A histidine near the end of a helix marks this site on a WbqC-like protein from Bacillales. Around it lie a loop carrying methionine and lysine, and a stretch where a serine sits between two acidic residues. The binder is a nanobody that meets this surface with all three of its CDR loops.

Target sequence: MKCAIMQPTYLPWAGYFSLLSSVDSFVFLDDVQFSRRSWQQRNRILFNNQEQYLTVPILKGGKDKQLISEVRIDNTKPWRRKHIQTLKQAYMKHPYGKEIVFLLEECINSDHKLLGDLNISIIRKIAKKLDLHPTFHLSSELPMKGRKSAYLINICHYLNMDTYISPPGSKVYIEEEGLFSESDIGLAYHQYHPKPYTQIGSSSFISHLSIVDMLANLGPEATKKALKEGSK

Starting nanobody: QVQLVESGGGLVQAGGSLRLSCAASGITFKYSFMAWYRQDPGKQRALVARIARRGKAYYDDSVKGRFTISRDNAKNTVHLQMNSLKPEDTAVYYCNAYDLNETENYWGQGTQVTVSS

In silico complex, binder last:
């Protein structure tokens, strides 16, 4: 049984879903510190021949130490309408644009107060569209505490998982701590190599955009196939 | 309050056996790596054996095949069965718990093991 543990992010890129597709359980790590202007609240799309950010505005907490699960969306700003309008202008005429834009419109128009809830809702809807069905958990709903490798191992033990599949960005601290080598939990690192696809609106391929760009150009079936091919 | 209480140390002739025990309280035992360390006279404390929650064990090369670490999660105890003891095994042995939930190390007071020629 394989497990991945990742922070919920806004409109994630294809690598996020490639990792999600490789596991039996996927844990949203929502009880760790929020980072402003990170992928937790924004991502990039292709519009007017250039990358554009879509950023979800948040209410400023009185402190810099908010957990992801505590972050409130600033719904006093018309961000929902702006994001939907931008997505329509960027993607509605793409081969699969109508389908993907309407799915995102449904998610974005839902009355979520919390940034984490919005992100998780979108990720689950996109995963379902890609026919990806891991068991989902929220770390905030589990009885474990901790940070770094100790927390990852503890979550895997609680869920009766055998192997942790890590994103590559965690490699340095995981190897420095060395806790996995002393544990009952196997460790592997996920590799996803983005490959060019027919990308409307750019003269050369722009990688590492939101998966929305791939979905609008290729559709769900070809996107799922590309996730598998990129993880080889 | 965390307490690790070692027992089972003592004097034994070379080739003999001892069984060390450590009773833990005040920690979440099932979320801890349990270990035995030893401190030779005039040296730093060194890892002897460690055991993960499900029983995967690590042994220092000098004790492999002679020592066996085990744990009882229901009784919150960890044991070190020491066979074929050698004079160079003479040391103070310490129980250690690394609590993954609190990310803290805890130590016992140690128990003396002396192996005579």
């Amino acid at each position: 049984m394989k497990c991945a543990i990742m922070q919920p992010t806004y409109l994630p890129w294809a690598g996020y879903f490639s990792l999600l597709s490789s596991v039996d359980s996927f844990v949203f790590l929502d009880d760790v510190q929020f980072s402003r202007r990170s992928w937790q609240q924004r991502n990039r799309i292709l519009f007017n021949n250039q990358e554009q950010y879509l950023t979800v505005p948040i209410l400023k907490g009185g402190k810099d130490k908010q957990l992801i699960s505590e972050v409130r969306i600033d719904n006093t700003k018309p961000w929902r309408r702006k994001h939907i309008q931008t997505l329509k202008q960027a993607y509605m005429k793409h081969p699969y644009g109508k389908e993907i834009v309407f799915l995102l419109e449904e998610c974005i128009n839902s009355d979520h107060k919390l940034l984490g809830d919005l992100n998780i809702s979108i990720i689950r809807k996109i995963a379902k569209k890609l026919d990806l069905h891991p068991t989902f958990h929220l770390s905030s709903e589990l009885p474990m505490k901790g940070r770094k490798s100790a927390y990852l191992i503890n979550i895997c033990h609680y869920l009766n998982m055998d192997t942790y599949i890590s994103p590559p960005g965690s490699k340095v601290y995981i190897e420095e701590e060395g806790l996995f080598s002393e544990s009952d939990i196997g460790l592997a690192y996920h590799q996803y190599h983005p490959k060019p696809y027919t990308q409307i609106g750019s003269s050369s391929f722009i990688s590492h955009l939101s998966i929305v760009d791939m979905l609008a150009n290729l559709g769900p079936e070809a996107t799922k196939k590309a996730l598998k091919e990129g993880s080889k | 309050q965390v307490q690790l209480v070692e027992s089972g140390g003592g004097l034994v002739q070379a080739g003999g056996s001892l069984r060390l025990s450590c009773a833990a309280s005040g920690i979440t035992f099932k979320y801890s790596f349990m270990a035995w360390y030893r401190q030779d006279p005039g040296k730093q404390r060194a890892l002897v054996a460690r055991i993960a929650r499900r029983g995967k064990a690590y042994y220092d090369d000098s004790v492999k095949g002679r020592f066996t670490i085990s744990r009882d999660n229901a009784k919150n105890t960890v044991h070190l069965q020491m066979n074929s003891l050698k004079p160079e095994d003479t040391a103070v042995y310490y129980c250690n718990a690394y609590d993954l939930n609190e990310t803290e190390n805890y130590w016992g007071q140690g128990t003396q093991v002396t192996v005579s020629s």

All structures here are computed, and every verdict on binding comes from a prediction about the interface rather than a measurement. Numbering runs sequentially along each chain and follows no antibody scheme. Each trial makes one mutation in the parent, meaning the best design so far.

The first trial is Leu100→Thr in CDR3, where leucine rests against the target's helical residues Ala150 and Ile153. The mutation is computed to be about neutral, and the parent stays. Threonine keeps Ala150, gives up Ile153 and hydrogen-bonds to target Asn154 through both backbone and side chain, while binder Phe33 picks up target Leu179. The new contacts seem to offset the lost hydrophobic one.

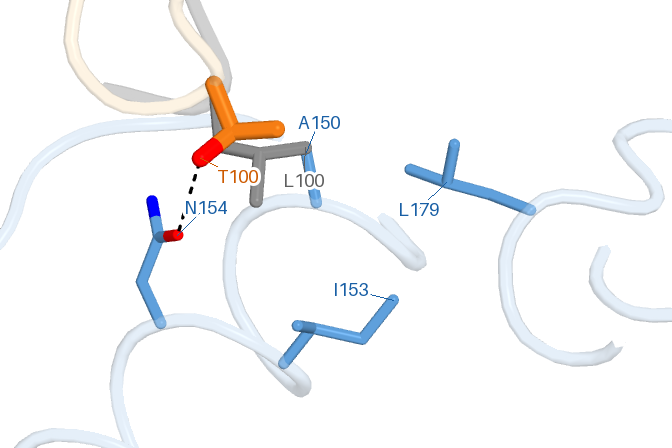
Leu100→Thr, with the old side chain in gray, the new one in orange, and target Ala150, Ile153, Asn154 and Leu179 in blue. Dashes in these pictures mark polar contacts in a single prediction; the discussion ignores those that don't recur across predictions.

Leu100→Phe puts an aromatic ring in place of the same leucine beside target Ala150 and Ile153. By the model, this design is less likely to bind, so leucine remains. The prediction cannot place the mutant reliably, which leaves no contacts to interpret, though the rigid ring may be too bulky against the helix.

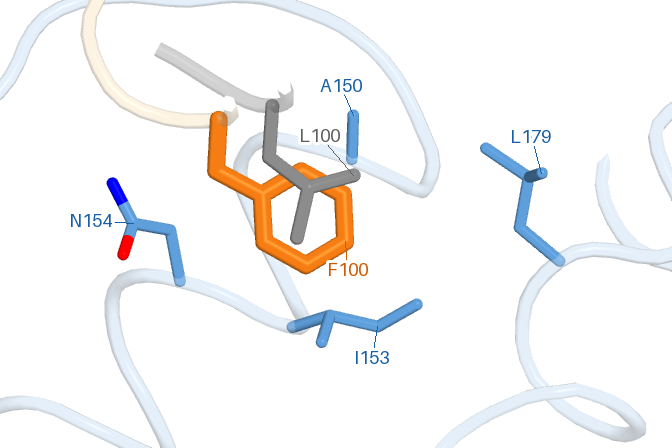
Leu100→Phe beside target Ala150, Ile153, Asn154 and Leu179.

In CDR2, Arg53→Leu replaces an arginine that lies against the target's histidine, His157. The mutation is computed to be favorable and enters the parent. Leucine still touches His157, its backbone now hydrogen-bonds to target Asp184, and binder Tyr31 gains contact with target Met144. A compact nonpolar side chain probably covers the histidine ring with less flexibility to lose and no charge to bury.

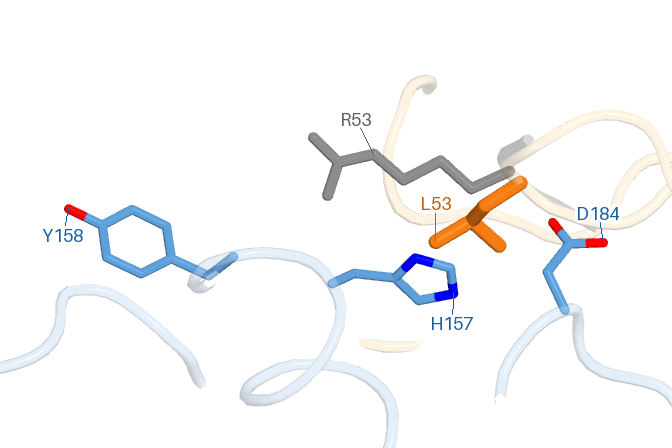
Arg53→Leu with target His157, Tyr158 and Asp184.

Leu53→Lys then exchanges that leucine, with its His157 contact and backbone bond to Asp184, for a long, positive side chain. The model finds binding less likely, and leucine is kept. Lysine reaches His157, but the backbone bond disappears, as do hydrogen bonds from binder Arg54 to target His157 and from binder Asn101 to target Asn154. Both arginine and lysine trail leucine, suggesting that a flexible cation suits this spot poorly.

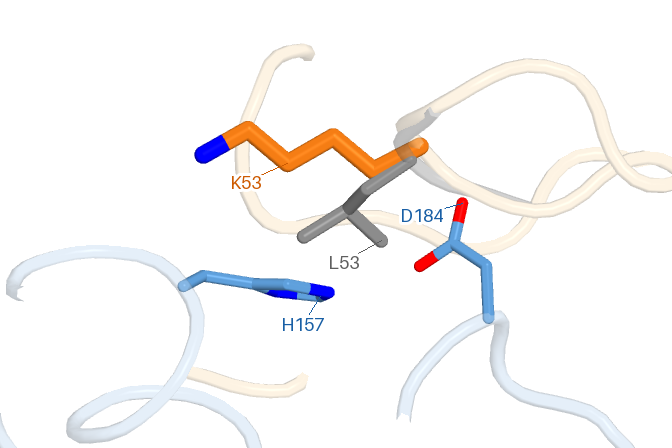
Leu53→Lys with target His157 and Asp184.

Further along CDR2, Tyr58→Lys changes a residue with no consistent hold on the target. The result is more likely to bind, by the model, and becomes the parent. Lysine donates a hydrogen bond to the backbone of target Ser181. It also brings positive charge near target Glu182, an attraction that tyrosine cannot offer and that plausibly contributes.

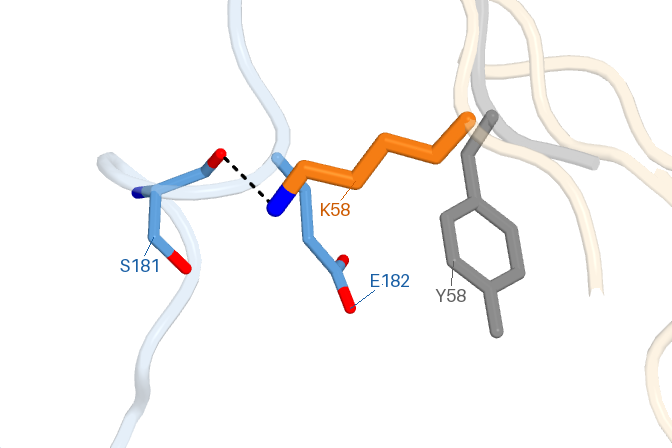
Tyr58→Lys near target Ser181 and Glu182.

Asn101→Trp alters a CDR3 asparagine that touches target Lys145 and hydrogen-bonds to its backbone and to target Asn154. This mutation is computed to be favorable and is carried forward. Tryptophan makes neither bond, lying instead across the target's Pro143, Met144 and Lys145. Binder Lys56 loses a bond to the backbone of target Ser181, and binder Leu100 loses packing against Asn154. A broad indole ring on the loop's nonpolar atoms apparently outweighs these losses.

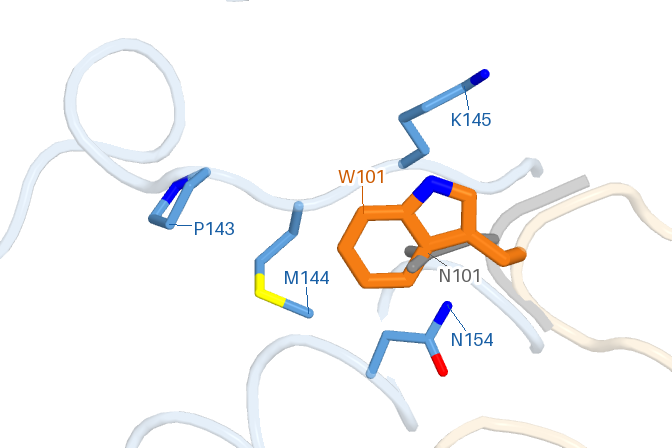
Asn101→Trp with target Pro143, Met144, Lys145 and Asn154.

Trp101→Glu swaps the ring covering those three loop residues for an acid near target Lys145. The computed effect is unfavorable, so tryptophan stays. Glutamate touches Lys145 and bonds to its backbone but leaves Pro143 and Met144. Binder Glu102 loses its salt bridge to Lys145, and binder Leu100 trades its backbone bond to Asn154 for packing. The loop seems to reward surface coverage, and adjacent acids may compete for one lysine.

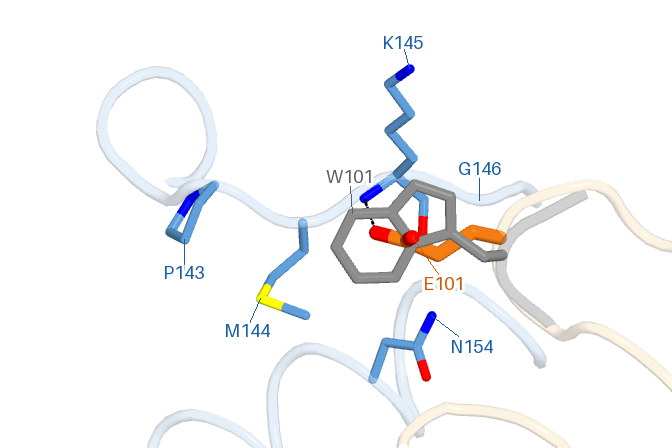
Trp101→Glu beside the target loop from Pro143 to Gly146, and Asn154.

Back in CDR2, Ala52→Phe enlarges a methyl group that sits against target Ser183. By the model, the mutant is far less likely to bind, and it is dropped. The ring touches Ser183 and Asp184, and some contacts appear elsewhere. However, binder Tyr31 leaves target Asn154, binder Phe33 leaves target Glu182, and binder Leu53 loses its backbone bond to Asp184. The added bulk probably shifts how the whole nanobody sits.

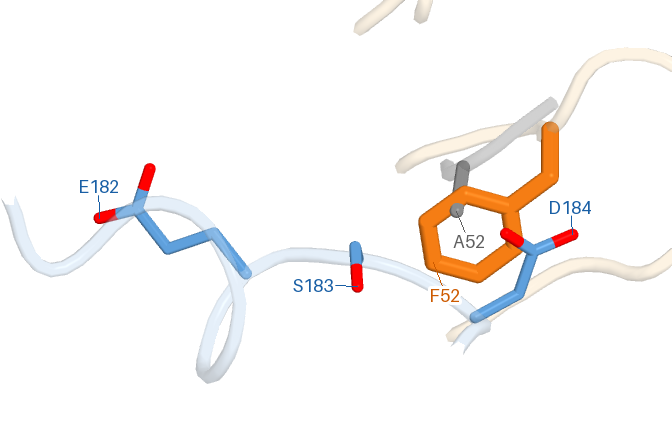
Ala52→Phe with target Glu182, Ser183 and Asp184.

Lys58→Arg replaces a lysine that, in the current parent, bonds to the backbone of target Ser181 and forms a salt bridge with target Glu182. Predicted binding is essentially unchanged, and the parent keeps lysine. Arginine retains the salt bridge and leans on Glu182 without the Ser181 bond. The shared positive charge appears to matter more than the shape of the group carrying it.

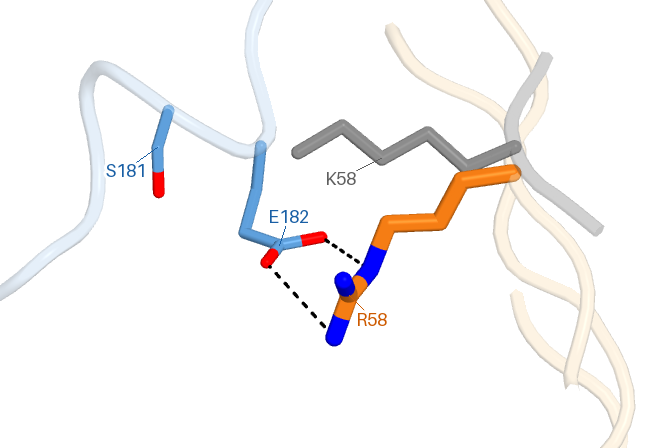
Lys58→Arg near target Ser181 and Glu182.

Leu100→Phe comes up again, now in a parent whose leucine touches target Ala150 and makes a backbone hydrogen bond to target Asn154. It is computed to be strongly unfavorable and is discarded. Once more there is no dependable model of the complex to explain why. A setback in two different parents does suggest that the position itself accommodates the ring poorly.

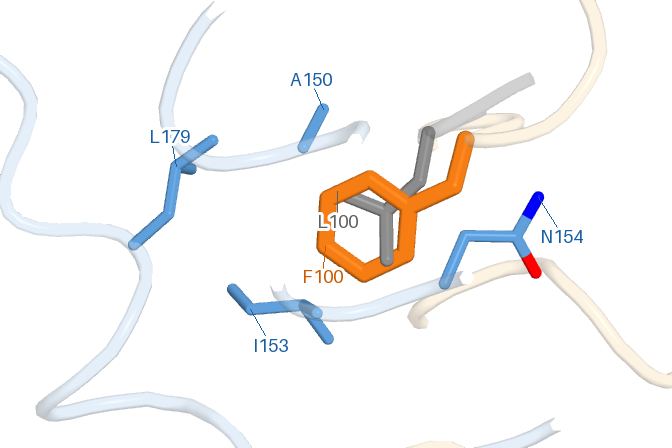
Leu100→Phe in the updated parent, with target Ala150, Ile153, Asn154 and Leu179.

Ala52→Asn introduces a modestly sized polar group where alanine meets target Ser183. The model makes binding far less likely, and alanine is retained. The mutant's placement is too uncertain to yield contacts. Since a polar amide and a nonpolar ring both fare badly here, limited room is the simplest inference.

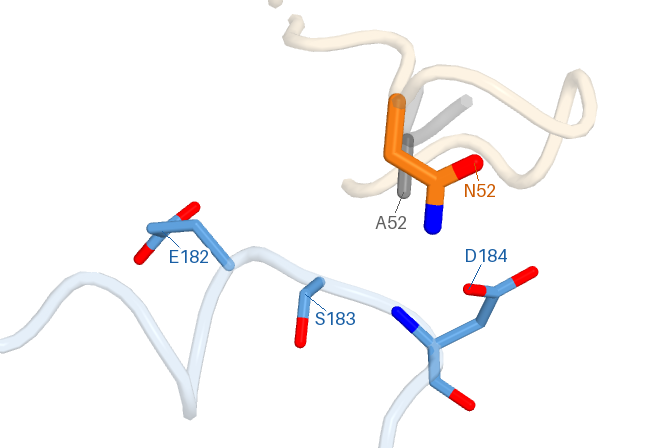
Ala52→Asn with target Glu182, Ser183 and Asp184.

In CDR3, Thr103→Ser removes a methyl group from a residue that only grazes target Gly146 and Arg147. The mutation is computed to be favorable and joins the parent. Serine is just as peripheral, brushing target Arg147 and Ala150, so the contacts do not explain the gain.

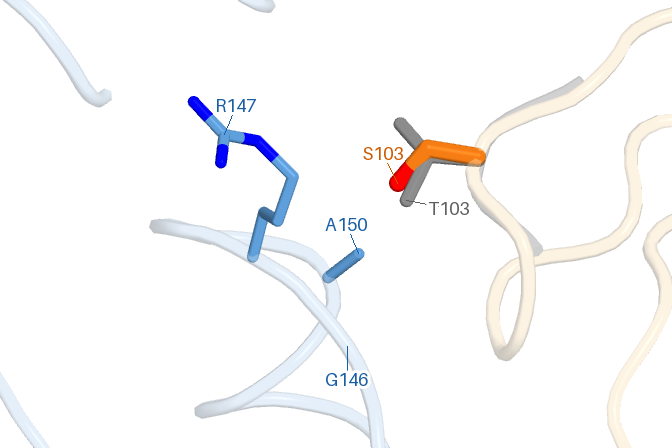
Thr103→Ser near target Gly146, Arg147 and Ala150.

Tyr31→Ser shortens a CDR1 side chain that spans target Met144, Asn154 and His157. This design is much less likely to bind, by the model, and tyrosine stays. Serine scarcely reaches Asn154. Binder Arg54 also loses its bond to the backbone of target Cys156 and its contact with target Asn160, and binder Glu102 loses its salt bridge. The ring probably links the target's loop and helix while steadying the other CDRs.

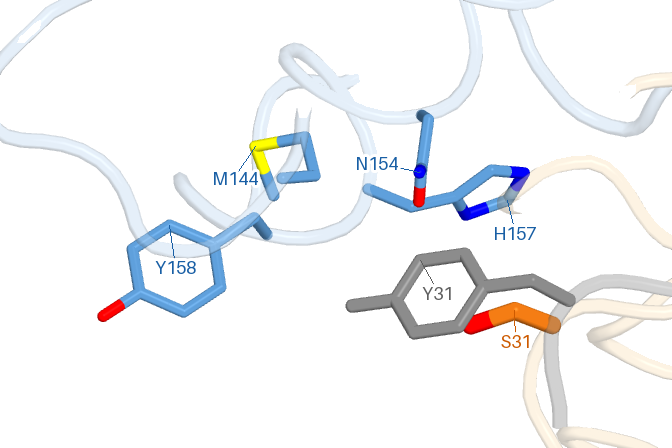
Tyr31→Ser with target Met144, Asn154, His157 and Tyr158.

Arg54→Tyr changes a CDR2 arginine that hydrogen-bonds to the target backbone at Cys156, His157 and Met161, and to the His157 side chain. It also lies against target His157, Asn160 and Asp184, with its own backbone bonded to Asp184. The computed outcome is strongly unfavorable, and the parent stands. Tyrosine keeps the Asp184 contacts, touches His157 and bonds to its backbone, while binder Gly55 adds a backbone bond to Asp184. Arginine's other links vanish, probably because one hydroxyl cannot replace a guanidinium group donating to several carbonyls at a helix end.

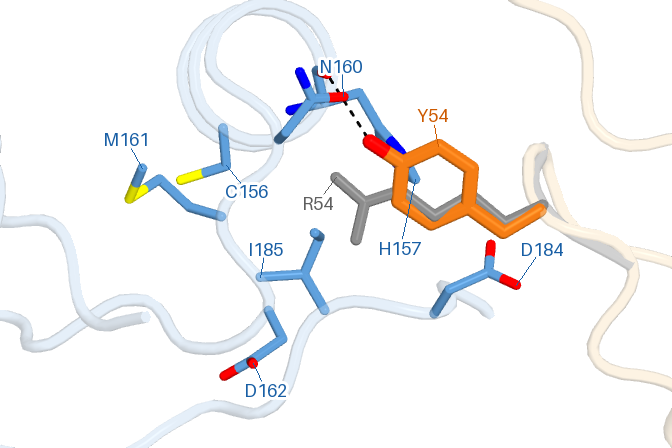
Arg54→Tyr among target Cys156, His157, Asn160, Met161 and Asp184.

The best design overall carries Arg53→Leu, Tyr58→Lys, Asn101→Trp and Thr103→Ser. By the model, it is far more likely to bind than the starting nanobody, and its interface is predicted with confidence.

Final nanobody: QVQLVESGGGLVQAGGSLRLSCAASGITFKYSFMAWYRQDPGKQRALVARIALRGKAKYDDSVKGRFTISRDNAKNTVHLQMNSLKPEDTAVYYCNAYDLWESENYWGQGTQVTVSS

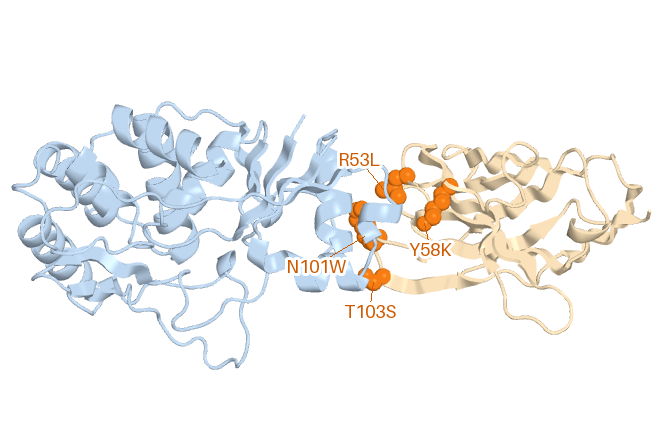
The final complex, with the target in pale blue, the binder in pale orange and the side chains that differ from the start as orange spheres.

Against this target, the predictions favor a binder that surrounds His157 with an aromatic ring at position 31, a compact nonpolar side chain at 53 and an arginine at 54 to meet the carbonyls at the helix end. They favor a positive charge at binder position 58, either lysine or arginine, which joins binder Arg50 in pairing with target Glu182. On the target's Met144 and Lys145 they prefer a broad ring at 101, with binder Glu102 supplying a salt bridge alongside.

Leucine and threonine serve about equally at binder position 100, and serine is preferred to threonine at 103 for reasons that remain unclear. The predictions argue against growing beyond alanine at 52, placing phenylalanine at 100, putting a long cation at 53 or an acid at 101, and giving up either the Tyr31 ring or the hydrogen bonds of Arg54.